The binder covers a surface of Thalassobacter elongation factor P where several strands and their neighbouring loops display aromatic, aliphatic and acidic side chains.

Target: MLRQLGLAALMALMAGGAQAMICTFEAECFEQDGCMDSGFGFEVTTSDTGTLQFVTEFGDLDVVWSSDDIGTFSGLATGAGADYFLTTGSEGARLSVHLDGPVAVTYIGQCEGGL

Starting minibinder, 82 residues: QKDIPLALLFALPGRFLRKGVKRVLEEFGVSKEDLLEKIDEVRDSFIARVNAQTNLTDEEREEKIRNFKEKHAKIEAEIKAQ

Folding the sequences together gives this model.
Amino acid sequence: MLRQLGLAALMALMAGGAQAMICTFEAECFEQDGCMDSGFGFEVTTSDTGTLQFVTEFGDLDVVWSSDDIGTFSGLATGAGADYFLTTGSEGARLSVHLDGPVAVTYIGQCEGGL
Amino acid sequence: QKDIPLALLFALPGRFLRKGVKRVLEEFGVSKEDLLEKIDEVRDSFIARVNAQTNLTDEEREEKIRNFKEKHAKIEAEIKAQ
Repeated sequence: MLRQLGLAALMALMAGGAQAMICTFEAECFEQDGCMDSGFGFEVTTSDTGTLQFVTEFGDLDVVWSSDDIGTFSGLATGAGADYFLTTGSEGARLSVHLDGPVAVTYIGQCEGGL
Repeated sequence: QKDIPLALLFALPGRFLRKGVKRVLEEFGVSKEDLLEKIDEVRDSFIARVNAQTNLTDEEREEKIRNFKEKHAKIEAEIKAQ
């Protein structure tokens, strides 16, 4: 009983103690085509090795540079054929996705939570 | 093995899906068969992650999976149409 409760509590703490910033983007803007509704989003988490990742619906993207200050975060990630620059702050979030082409897509939204 | 540029399928606006698929197949040399297999792996992984999330209601979980399956189906259809 006590050992089962201790293991369950530890598992719950690890699962509920994961710190992630959750980003959702309500608009996507493509160069000269303007903006449309978006359902894109991802989590910004710390990996088991202490590095940052964007955890997306199509895979985990390695953060290769970041800057963190009180109330703001900027991060540059790479993976899955693109580069991703995220900036966040009190007034919302912006994400630029740059793909080979060249092609760029801007996402406008918000991030909640902390790293 | 080289990374498949999945961002061309998942991180472009949906109205450009045809161009994204064409680029993956032609410029990155990914076969249709390999690409179809890869997006199935992505779907299965996404569903597994959503099912493992304890902070979602059943309704929220079902909607996330449905929306992703719809996106997956559109990508699949475009690959087959090329």

All structures and binding effects here are computed rather than measured. Each variant mutates the reference, the best binder so far, and its mutations carry forward only if it becomes the new reference.

## Position 68

Problem: The starting binder has no reliable pose, so its contacts are unknown. If it acquires phenylalanine 68 to leucine in helix 4, which way does binding move?

Solution: Downward, the prediction says. The pose stays uncertain, so contacts cannot explain the loss.

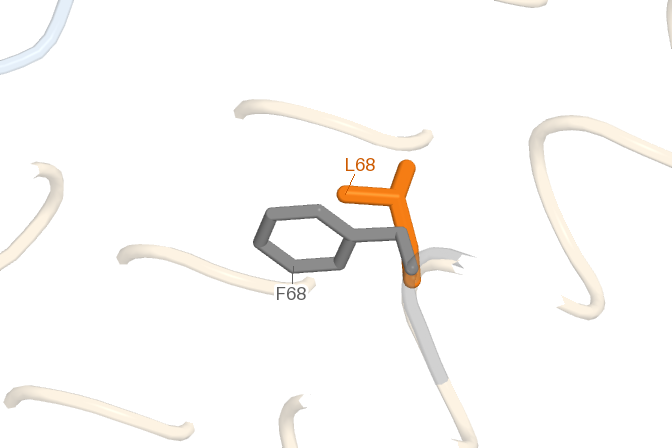
Phenylalanine 68 to leucine is overlaid, old side chain gray and new orange, with no target residue (blue in close-ups) near enough to draw. Each close-up shows one of several predicted models, with close polar atoms joined by dashes; the discussion ignores those that don't recur across predictions.

## Position 12

Problem: Does leucine 12 to phenylalanine, in a loop, retain, exceed or fall short of the reference's binding?

Solution: It roughly retains predicted binding and is not kept. A pose emerges with Phe12 against target Leu99, Val105 and Tyr107, but these contacts bring no clear gain.

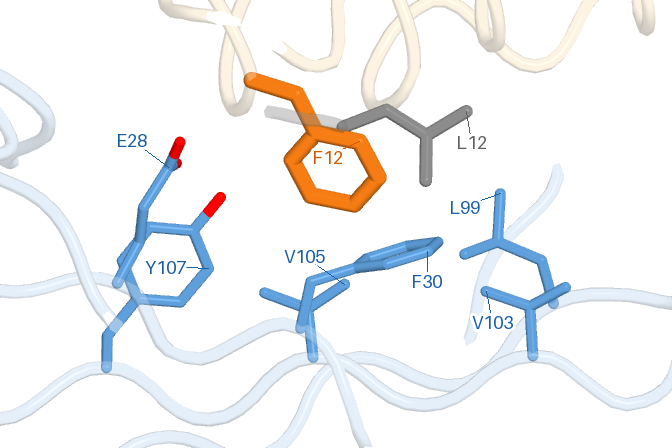
Leucine 12 to phenylalanine appears with target Leu99, Val105 and Tyr107.

## Positions 7 and 71

Problem: Do alanine 7 to lysine in helix 1 and lysine 71 to phenylalanine in helix 4 strengthen binding?

Solution: No, predicted binding weakens. There is no dependable pose, and either mutation could be responsible.

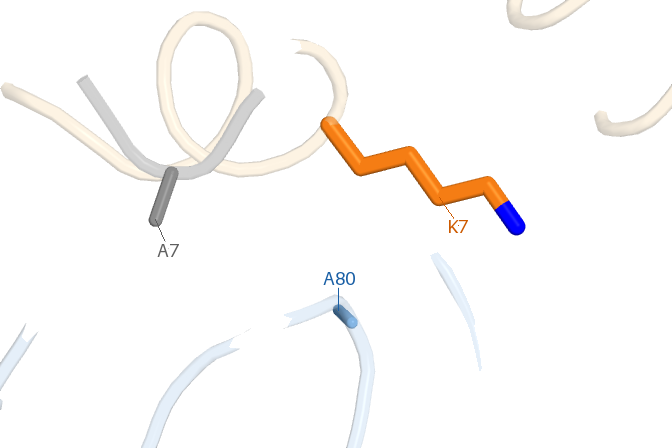
Alanine 7 to lysine is overlaid near target Ala80.

## Position 6

Problem: What affinity change is expected from leucine 6 to alanine in helix 1?

Solution: A decrease is expected. Losing hydrophobic surface may matter, though the binder's placement remains unresolved.

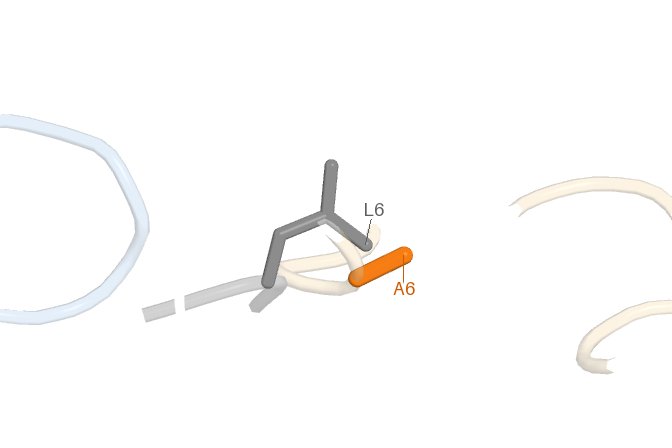
Leucine 6 to alanine is overlaid, with no target residue nearby.

## Position 53

Problem: Suppose the reference acquires glutamine 53 to histidine, in a loop. Where does binding go?

Solution: Probably nowhere: the prediction is flat, and the reference stands. His53 hydrogen-bonds to target Glu43, perhaps gaining little over bonding with water.

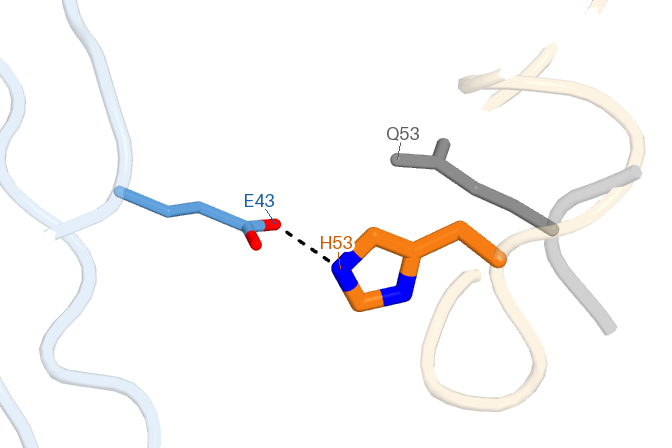
Glutamine 53 to histidine appears with target Glu43.

## Position 68 again

Problem: Does phenylalanine 68 to valine match, exceed or fall short of the reference?

Solution: It falls short in predicted binding, without a settled pose. Both smaller replacements lose, suggesting that the ring may support the binder's fold.

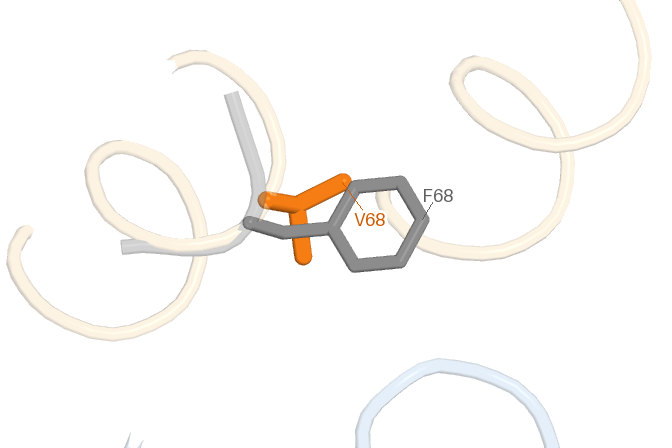
Phenylalanine 68 to valine is overlaid, with no target residue in range.

## Positions 7 and 46

Problem: Does alanine 7 to leucine, with phenylalanine 46 to leucine in helix 3, strengthen binding?

Solution: No, modelled binding weakens. No trustworthy pose is available to show why.

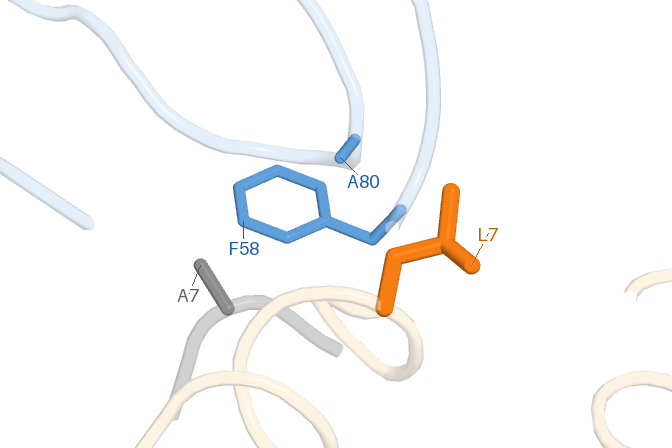
Alanine 7 to leucine is overlaid beside target Phe58 and Ala80.

## Positions 3 and 11

Problem: What should we expect from two loop mutations, aspartate 3 to asparagine and alanine 11 to methionine?

Solution: A large increase in predicted affinity, making this the reference. In a now well-defined pose, Met11 nestles among target Phe40, Phe58, Tyr84, Val97 and Tyr107, while Asn3 makes no lasting contact. Methionine filling a hydrophobic pocket is the likely reason, although the mutations are not tested separately.

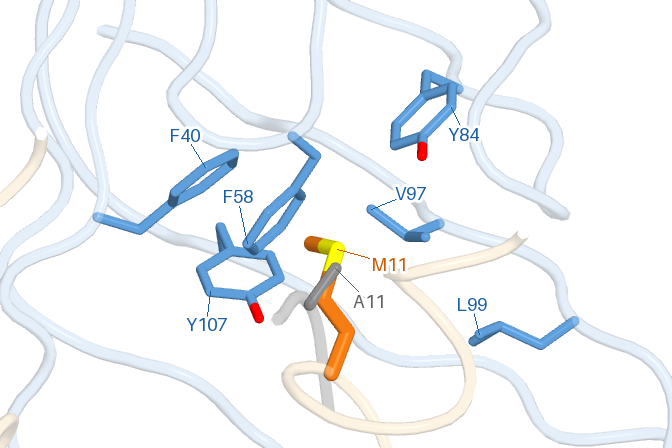
Alanine 11 to methionine appears among target Phe40, Phe58, Tyr84, Val97 and Tyr107.

## Positions 12 and 15

Problem: Binder Leu12 touches target Leu99 and Val103, and Arg15 in helix 2 forms a salt bridge with target Asp33. Which way do leucine 12 to tryptophan and arginine 15 to leucine move binding?

Solution: Sharply downward, as modelled. The pose shifts, Trp12 meets target Phe30, Val103 and Val105, and Leu15 only grazes target Met36. Added bulk and the lost salt bridge may both contribute.

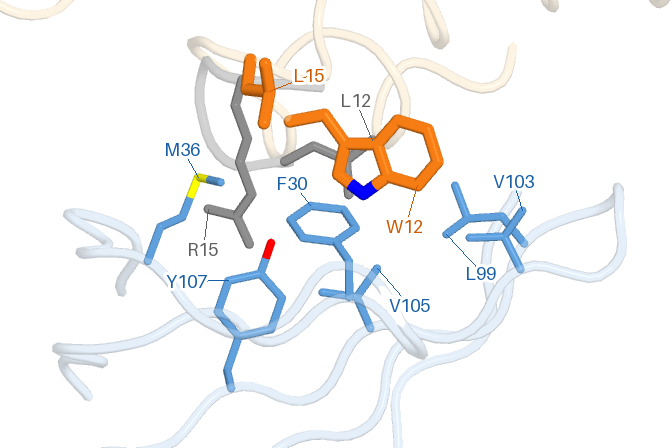
Leucine 12 to tryptophan and arginine 15 to leucine are overlaid near target Phe30, Met36 and Val103.

## Position 7

Problem: Binder Ala7 and target Ala80 share a backbone hydrogen bond. Does alanine 7 to tyrosine retain, exceed or fall short of the reference's binding?

Solution: It falls far short in the prediction, and the pose becomes unreliable. Such close backbones probably leave little room for a ring, consistent with the losses in variants carrying lysine or leucine here.

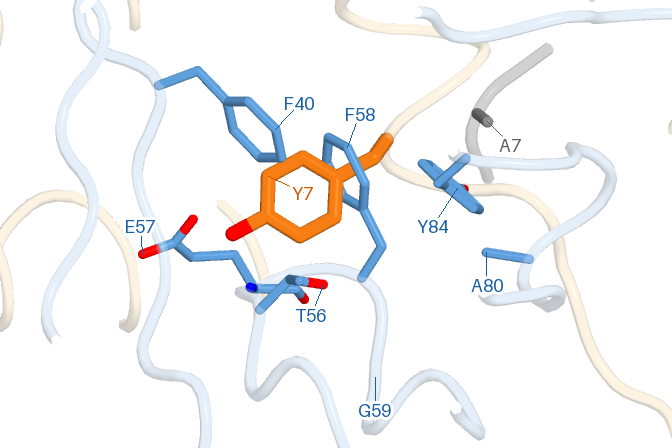
Alanine 7 to tyrosine is laid onto the earlier pose near target Glu57, Phe58, Ala80 and Tyr84.

## Positions 6 and 12

Problem: Binder Leu6 rests on target Phe58 and shares a backbone hydrogen bond with Ala80; binder Leu12 touches target Leu99 and Val103. Do leucine 6 to tyrosine and leucine 12 to glycine strengthen binding?

Solution: No, computed binding is much weaker. In a shifted pose, Tyr6 touches target Phe58 and Ala80 without the hydrogen bond, Gly12 merely brushes target Glu28, and binder Arg15 loses its salt bridge. Either mutation could unseat the binder.

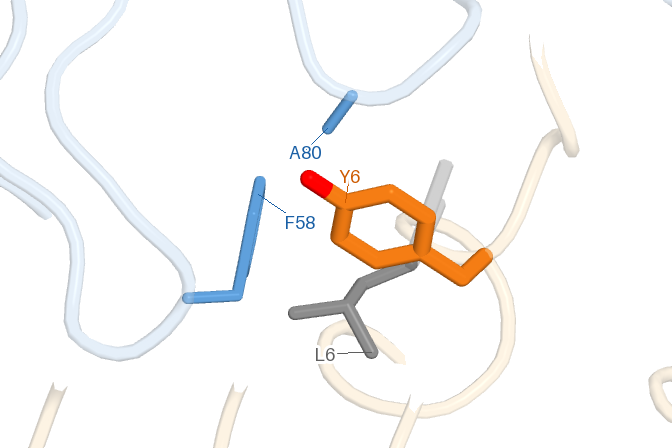
Leucine 6 to tyrosine appears with target Phe58 and Ala80.

## Positions 16 and 64

Problem: Binder Phe16 in helix 2 contacts target Val103, and Lys64 in helix 4 hydrogen-bonds to target Ser38's backbone. What follows from phenylalanine 16 to tryptophan and lysine 64 to isoleucine?

Solution: A large predicted decrease in affinity. Trp16 adds contact with target Phe30 and a hydrogen bond to Asp33, while Ile64 trades its bond for contacts with target Ala8 and Met11. The pose shifts and binder Leu6 leaves target Phe58, so losses elsewhere may outweigh local gains.

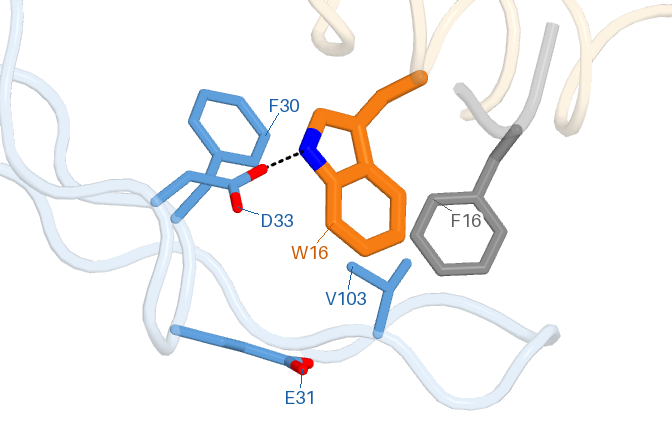
Phenylalanine 16 to tryptophan appears with target Phe30, Asp33 and Val103.

## Positions 13 and 45

Problem: Binder Pro13, in a loop, touches target Phe30, and Ser45 in helix 3 touches target Glu57. Where would proline 13 to alanine and serine 45 to arginine take binding?

Solution: Far downward, by computation. Ala13 still touches target Phe30 and Arg45 hydrogen-bonds to target Glu57's backbone, but binder Leu12 and Arg49 lose packing against target Leu99 and Glu57, respectively. A looser loop or crowding between arginines could be responsible.

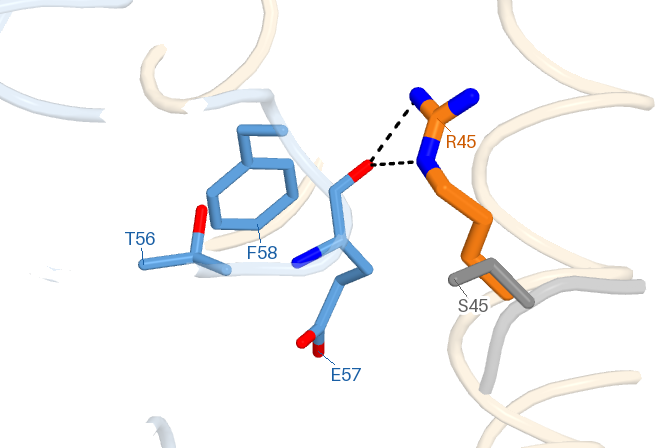
Serine 45 to arginine appears with target Thr56, Glu57 and Phe58.

## Positions 10 and 49

Problem: Binder Phe10 in helix 1 lies against target Phe58. Binder Arg49 in helix 3 forms a salt bridge with target Glu57, touches Gly41 and hydrogen-bonds to Gly39's backbone. Does phenylalanine 10 to valine with arginine 49 to glutamate match, exceed or trail the reference?

Solution: It trails far behind in predicted binding, with no reliable pose. Glutamate probably repels target Glu57, and valine may cover Phe58 poorly.

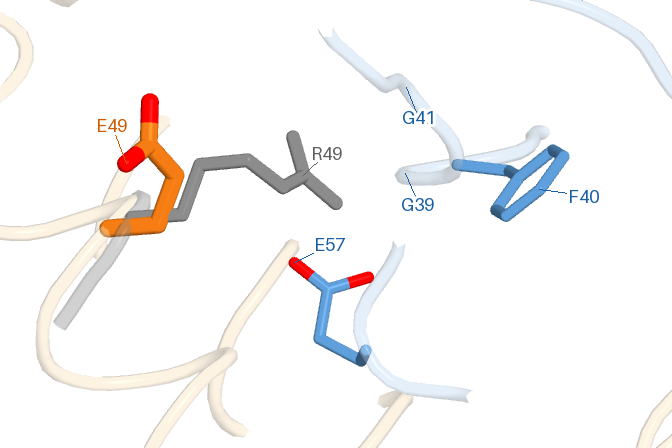
Arginine 49 to glutamate is laid onto the earlier pose near target Gly39, Gly41 and Glu57.

## Position 63

Problem: Binder Glu63 in helix 4 sits near target Asp37. Does glutamate 63 to arginine strengthen binding?

Solution: Yes, predicted binding strengthens, and this becomes the reference. Binder Arg63 and Lys64 both now form salt bridges with target Asp37. Replacing repulsion with attraction likely explains the gain.

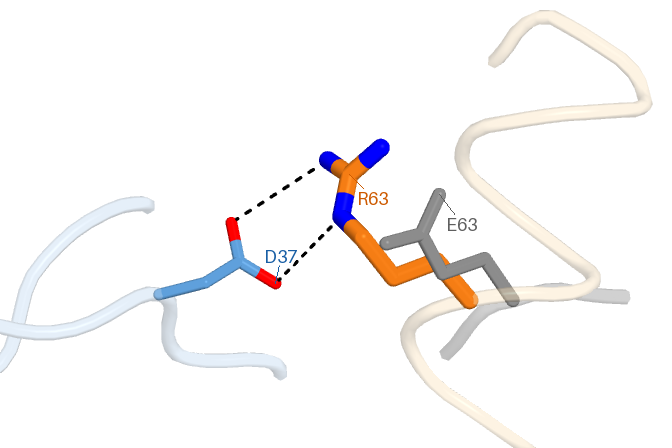
Glutamate 63 to arginine appears with target Asp37.

## Position 11

Problem: Binder Met11 contacts target Phe40, Phe58, Tyr84, Val97 and Tyr107. What affinity change is expected from methionine 11 to valine?

Solution: A predicted decrease. Val11 picks up target Leu99 and Val105 but loses Phe40 and Tyr84, suggesting that a short, branched side chain cannot reach as far into the pocket.

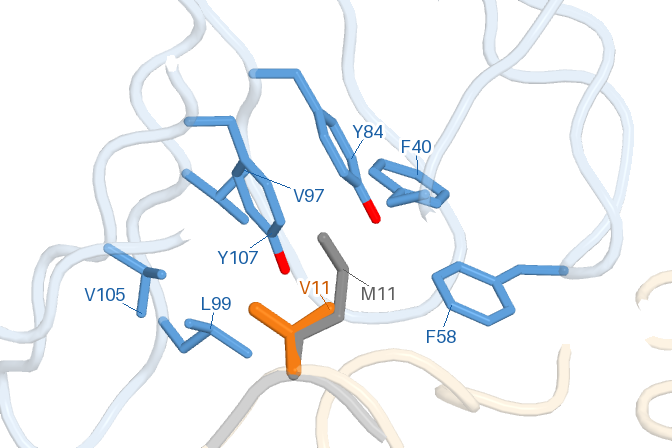
Methionine 11 to valine appears with target Phe40, Phe58, Tyr84, Leu99 and Val105.

## Positions 25 and 28

Problem: Neither binder Leu25 in helix 2 nor Phe28 in a loop steadily contacts the target. Which way do leucine 25 to glutamate and phenylalanine 28 to proline move binding?

Solution: Upward in the prediction, giving a new reference. Neither new residue holds a target contact. Binder Pro13 gains target Val103 while binder Arg23 loses target Asp100, which does not clearly explain the improvement.

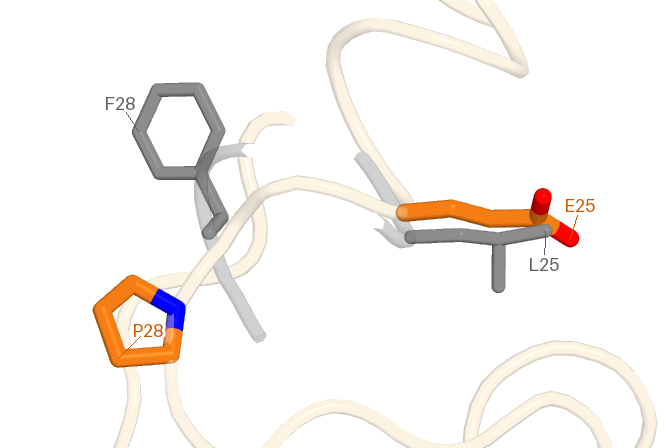
Leucine 25 to glutamate and phenylalanine 28 to proline appear with no target residue nearby.

## What the target wants

The best design, predicted to bind far better than the start, carries Asn3, Met11, Glu25, Pro28 and Arg63.

Final sequence: QKNIPLALLFMLPGRFLRKGVKRVEEEPGVSKEDLLEKIDEVRDSFIARVNAQTNLTDEERERKIRNFKEKHAKIEAEIKAQ

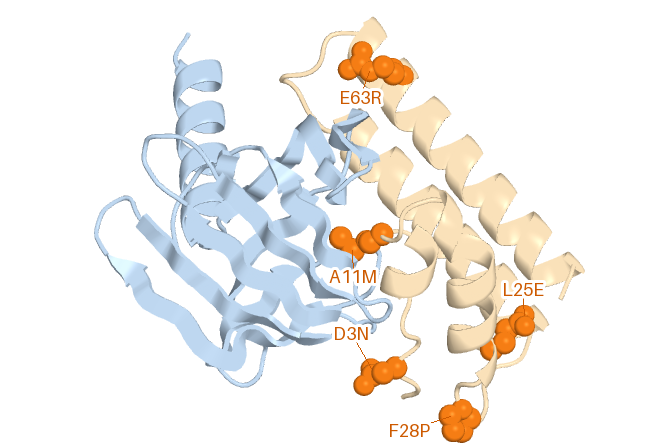
The final complex shows the target in pale blue, the binder in pale orange and the mutated side chains as orange spheres.

The predictions favor a long, flexible hydrophobic side chain at binder position 11, reaching target Phe40 and Tyr84. Around it, binder Leu6 and Phe10 cover target Phe58, while binder Leu12, Pro13 and Phe16 cover the target's Phe30, Leu99 and Val103 patch. A small residue suits position 7, where the backbone bonds to target Ala80.

At the acidic rim they favor positive charge: binder Arg15 meets target Asp33, Arg49 meets target Glu57, Arg63 and Lys64 meet target Asp37, and Lys71 meets target Glu28. They disfavor bulk at position 7, shorter side chains at 6, 11 and 68, acidic residues facing that rim, and new contacts that displace the existing packing.